Biochemist: The target is a DUF4926 domain-containing protein from Candidatus Omnitrophota.

Target sequence: MSRNVILNIGDTIKYSGECTGIIEKIRIISTGNYIEQYEYNGNGEDIVLTLRNDHGITNLWLKDTSISKIF

Starting minibinder: MSEELEEELRRLRRRLRRLRRQAMRTLRRLRRLAGEENVEIELEGGRYIYYINLKKPPSREERRVYERLLRLAYREGKTAKRIEEIEEELAEQ

Predicted starting complex, target first:
Amino acid sequence: MSRNVILNIGDTIKYSGECTGIIEKIRIISTGNYIEQYEYNGNGEDIVLTLRNDHGITNLWLKDTSISKIF
Amino acid sequence: MSEELEEELRRLRRRLRRLRRQAMRTLRRLRRLAGEENVEIELEGGRYIYYINLKKPPSREERRVYERLLRLAYREGKTAKRIEEIEEELAEQ
């Protein structure tokens, strides 16, 4: 498992086991600001991802979450 | 051929009903843990969860329940999509 994953708007990730989705937004919780890139080192305490797939939209609180990129 | 698709359709409809029941139970649990005002959902056409959000950072237990709900909603959506595909195939016969 990679501990250093660079997350960009438009990336496809696998999350919550079997789910996949495209990153539409990356939000910093403490400021409310949106960013276009985040270096995830397994510590996402201040980050929420907005993910879209064919079945809907969900927000993922990144703290302590296992994710991987699908290229 | 048609008989196989109709049988798969019946199986998928049963699966969809089970997934919906599980999702609703999980949603009720999440609302109890996190507070009803903190849990946002939207249903597409009144059929399945299209949008899910927590307004505040979740505790560890809230996160577990939330992620279970994400998985159930994802499975429900995939099941519903496969049902629609089969229904379209049968209609084109």

Structural biologist: Every structure and binding outcome here is computed, and none is measured.

Biochemist: Rate the binder swaps P58S and R63L as positive, negative, or null for affinity.

Structural biologist: Strongly negative, by prediction. The binder's loop residue P58 rests against target W61, while R63, on its second helix, hydrogen-bonds to target T65 and the backbone of W61 and K63. Leucine's side chain cannot make those bonds, and serine offers less packing surface. No reliable pose emerges, and either swap could be responsible.

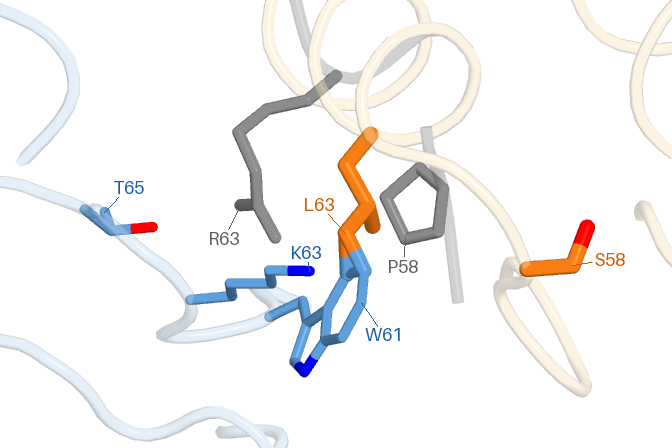
R63L and P58S near target W61, K63 and T65, with old side chains gray, new ones orange and target residues blue. The close-ups each come from a single predicted structure, whose polar contacts are dashed; some don't hold up in repeat predictions, and the text doesn't count them.

Biochemist: Can I order N53E with Y74F without worrying about losing binding?

Structural biologist: No, predicted binding drops. N53, on the binder's second strand, hydrogen-bonds to target N59. Its helical Y74 lies against target E18, C19, N53 and H55 and bonds to T20. Phenylalanine lacks the hydroxyl, and glutamate adds length and charge. Either might explain the uncertain placement.

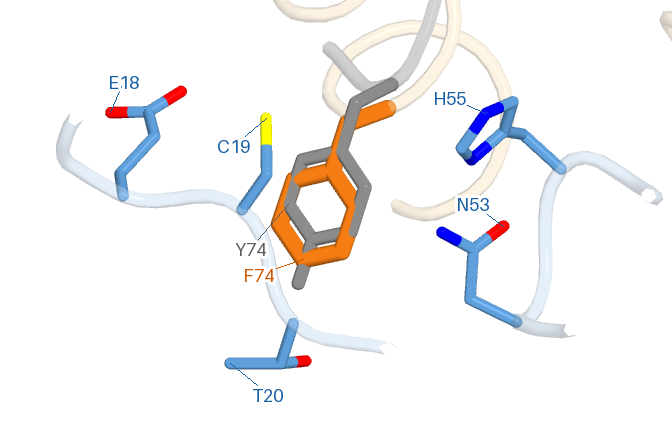
Y74F beside target E18, C19, T20, N53 and H55.

Biochemist: Give a verdict on E67F with Y74K: tighter, looser, or same binding?

Structural biologist: Much looser, the model predicts, with no dependable pose. Binder E67 only grazes target S16, L60 and T65, so phenylalanine puts bulk beside a partly polar patch. Lysine at 74 gives up the ring's broad packing surface. The two effects can't be separated.

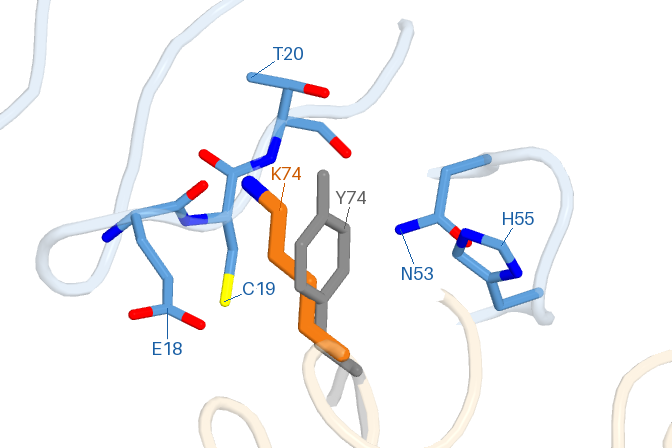
Y74K, overlaid on the starting pose, near target C19, T20 and H55.

Biochemist: How do L54E and K55R rate for affinity?

Structural biologist: Strongly negative, most likely; the model cannot settle on a complex. Binder L54 ends the second strand against target W61, which the loop's K55 hardly reaches. Arginine keeps the charge, so I suspect glutamate replacing a hydrophobic contact, though neither swap appears alone.

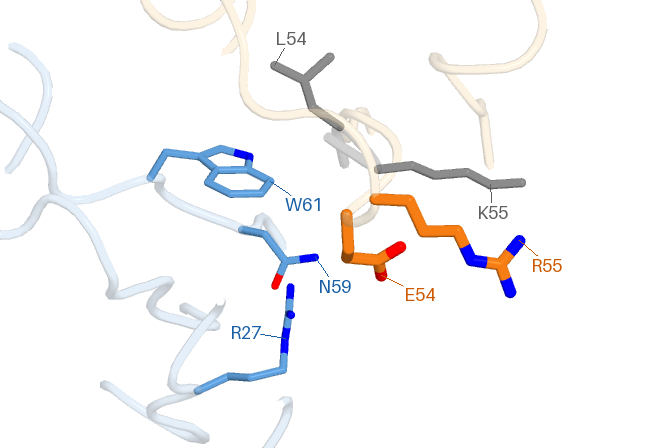
L54E and K55R, overlaid on the starting pose, near target R27, N59 and W61.

Biochemist: Can I safely order I52N?

Structural biologist: No, expected binding falls sharply. Binder I52 pairs its backbone with target I57 and N59. Asparagine could make the same bonds, yet no convincing pose remains. Perhaps a branched, hydrophobic side chain holds this strand in shape.

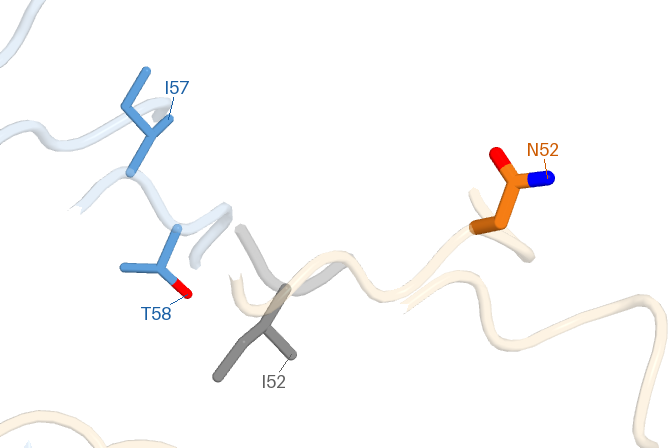
I52N, overlaid on the starting pose, beside target I57 and T58.

Biochemist: Your verdict on L70Q?

Structural biologist: Tighter, by prediction. On the binder's second helix, leucine simply leans on target T58. Glutamine hydrogen-bonds to T58, S16 and the backbone of N59, so its amide apparently satisfies polar groups that leucine cannot. Binder Y66 also gains a bond to target T58, and binder Y50 now meets target H55. The backbone of binder I52 trades its bond with target N59 for one with T58. This becomes the current lead.

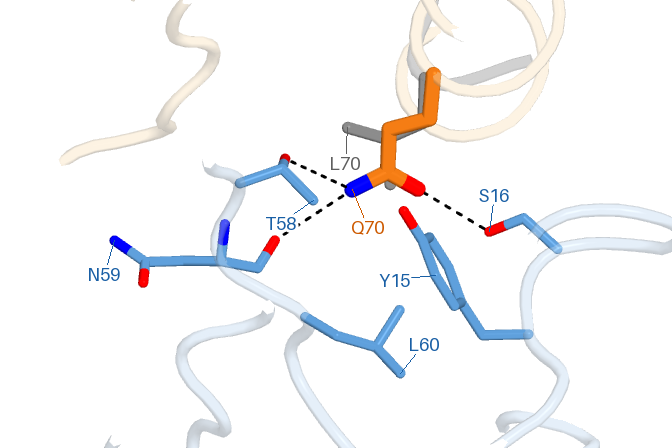
L70Q among target Y15, S16, T58, N59 and L60.

Biochemist: On that lead, is Y66L positive, negative, or null?

Structural biologist: Negative in the prediction. Binder Y66 reaches from the same helix to hydrogen-bond with target T58 and the N59 backbone, whereas leucine only brushes N59. Binder I52 recovers its bond to target N59, but binder Y50 leaves target H55. The tyrosine's reach and hydroxyl seem to matter.

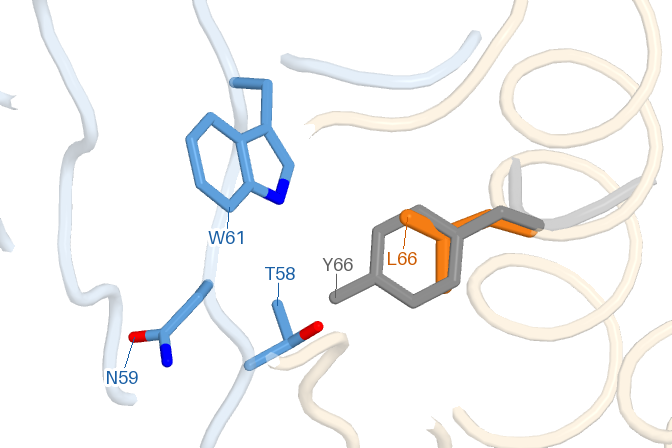
Y66L near target T58, N59 and W61.

Biochemist: Can I order K56P with P58A and keep binding?

Structural biologist: No, modelled binding drops steeply. In the binder's loop, the new proline packs against target W61, which lysine scarcely touched, but alanine at 58 loses that ring. Binder Y50 and I52 also lose their backbone bonds to target I57, and I52 its bond to T58. Moving the proline may reshape the loop and disturb the strand pairing.

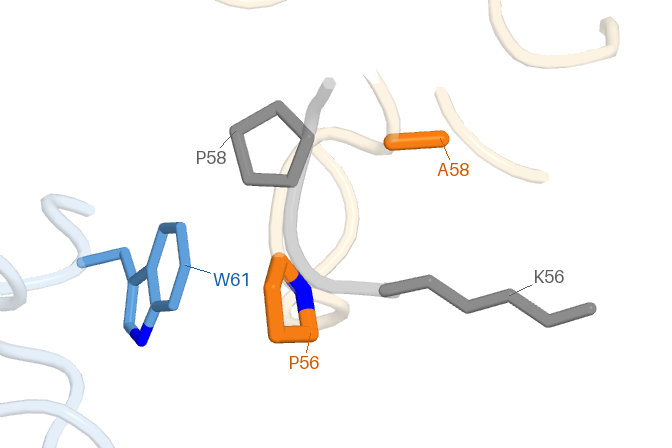
K56P and P58A at target W61, with the old binder laid onto the new pose.

Biochemist: N53D with P57L: tighter, looser, or the same?

Structural biologist: Far looser, as computed, with no trustworthy pose. Aspartate removes the amide donor from binder N53, which bonds to target N59. Leucine replaces a rigid proline lying against target W61. Both are plausible causes.

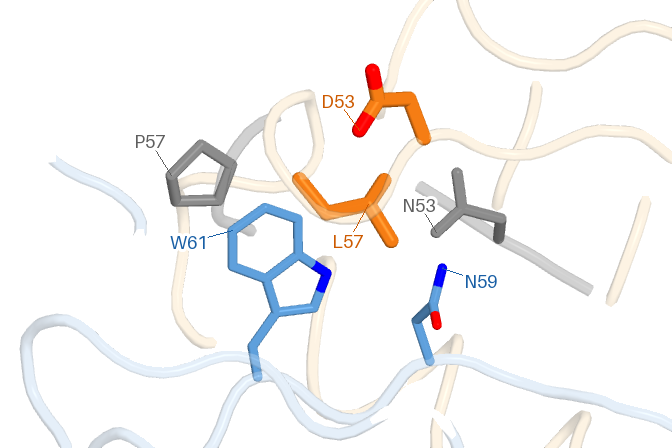
N53D and P57L, overlaid on the lead's pose, near target N59 and W61.

Biochemist: Rate Y50V for affinity.

Structural biologist: Strongly negative, the model suggests. Binder Y50 covers target H55 and G56 and pairs its backbone with I57. Valine usually suits a strand, yet the binder finds no clear placement. The old contacts alone don't establish why.

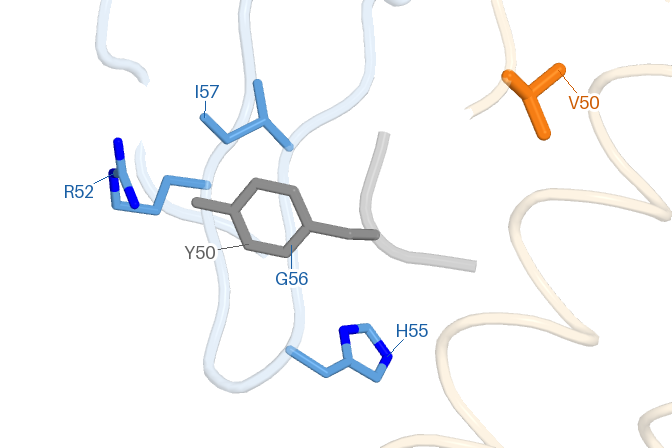
Y50V, overlaid on the lead's pose, near target H55, G56 and I57.

Biochemist: Could I order I52V with P58A without losing binding?

Structural biologist: No, a large loss is predicted, and the pose becomes uncertain. Valine slightly trims the binder strand alongside target I57 and T58, while alanine removes the proline ring from target W61. Every change to binder P58 so far has had a partner, so its share is unclear.

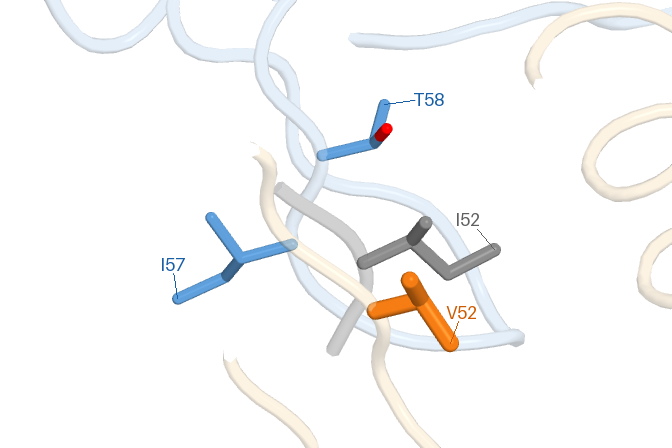
I52V beside target I57 and T58.

Biochemist: What's the verdict on K56W?

Structural biologist: Much looser, in the model. Binder K56 makes only glancing contact with target W61. Tryptophan might stack there, but no credible complex forms. Its bulk may crowd the loop, though the contacts don't settle that.

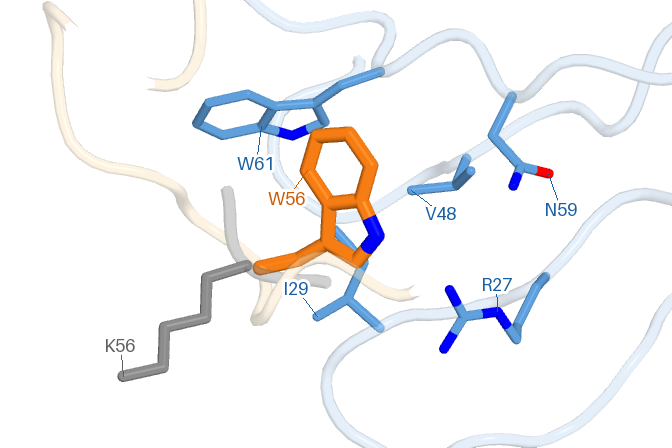
K56W near target R27, I29, N59 and W61.

Biochemist: How would you rate Y50G with R63Q?

Structural biologist: Positive, by prediction, and both carry into the current lead. Glycine keeps the backbone bond to target I57 while shedding tyrosine's packing, and binder Y48 now meets target H55. Glutamine keeps arginine's bonds to the backbone of target W61 and K63, but drops T65. Binder L54 gains a backbone bond to target W61, and binder R71 bonds to the target's S16 backbone.

So the ring at binder position 50 is dispensable here, and valine's branching may have been the earlier trouble. Neither swap can claim the gain alone.

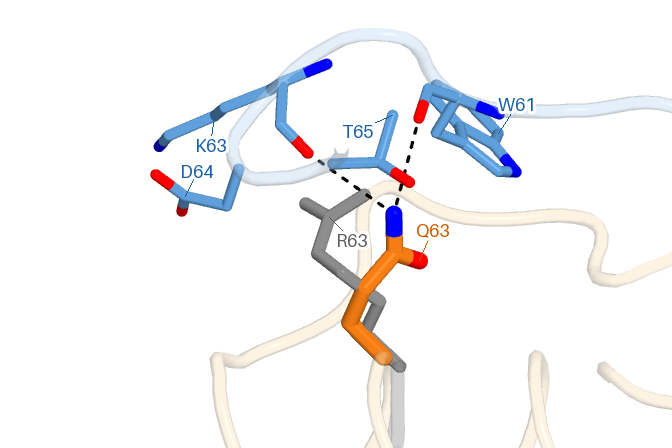
R63Q beside target W61, K63, D64 and T65.

Biochemist: Is E67R with Q70Y safe to order?

Structural biologist: No, predicted binding plunges, leaving no firm pose. In the current lead, binder E67 touches target S16 and hydrogen-bonds to T65, and arginine reverses its charge. Tyrosine probably cannot reproduce binder Q70's bonds to target S16, T58 and N59. Either change could do the damage.

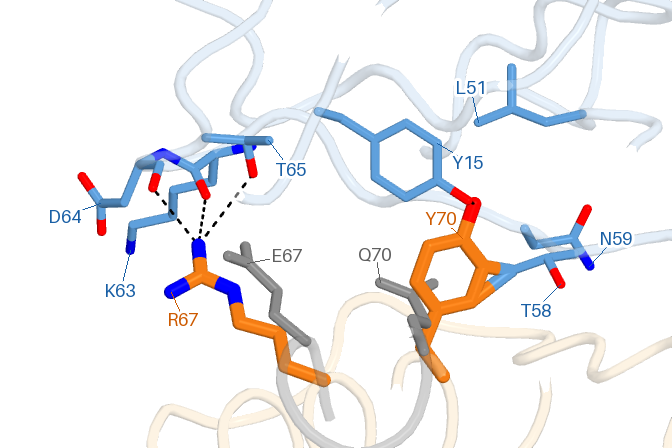
Q70Y and E67R near target T58, N59, D64 and T65.

Biochemist: And P58L alone: tighter, looser, or the same?

Structural biologist: Far looser, computationally, with the placement unresolved. Leucine is hydrophobic too, so greasiness toward target W61 seems insufficient. Proline's shape and backbone restraint probably matter, which also fits the rounds with serine and alanine.

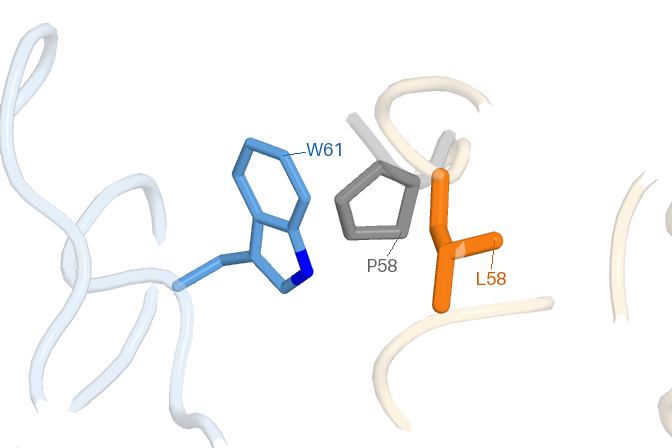
P58L, overlaid on the lead's pose, beside target W61.

Biochemist: Rate V39I with E62I.

Structural biologist: Strongly negative, as modelled. These sit on the binder's first strand and second helix, and neither holds a lasting target contact before or after. Binder R71 loses its bond to the target's S16 backbone, but the contacts hardly explain so large a drop.

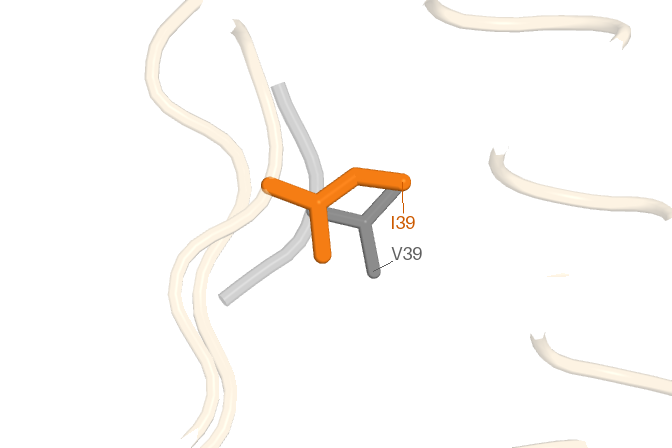
V39I, with no target residue close enough to be drawn.

Biochemist: Which design comes out best overall?

Structural biologist: The one carrying Y50G, R63Q and L70Q. It has a confident modelled interface and is predicted to bind far better than the start.

Final sequence: MSEELEEELRRLRRRLRRLRRQAMRTLRRLRRLAGEENVEIELEGGRYIGYINLKKPPSREEQRVYERLQRLAYREGKTAKRIEEIEEELAEQ

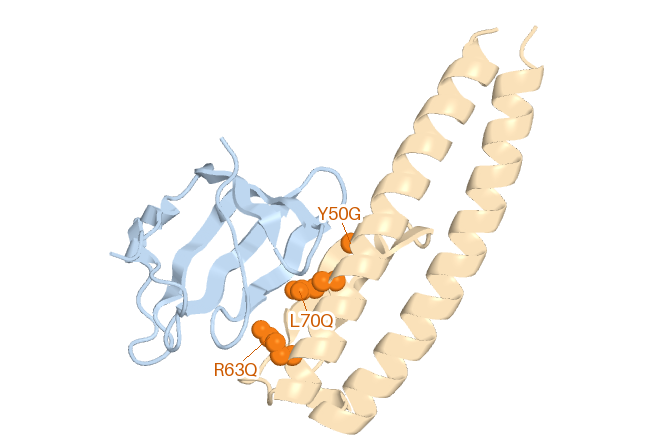
The final complex, with the target pale blue, the binder pale orange and side chains that differ from the start as orange spheres.

Biochemist: What does this target want from a binder?

Structural biologist: The predictions favor a binder strand paired with target I57 through N59, with isoleucine at binder position 52 and N53's amide facing target N59. Glycine works at binder position 50 alongside Q63. Target W61 is best served by the binder's L54 and its loop prolines, P57 and P58.

On the binder's helix, they favor hydrogen-bonding side chains: Q63 for the backbone of target W61 and K63, Y66 and Q70 around target T58 and N59, and E67 for target T65. Binder Y74 supplies a ring against target C19 and H55 and a bond to T20, while binder R75 forms a salt bridge with target E18.

They argue against leucine at binder positions 58, 66 or 70, valine at 50, asparagine at 52 and tryptophan at 56. Acidic residues at 53 or 54 and replacements for Y74 also look risky, though those appear only in paired swaps.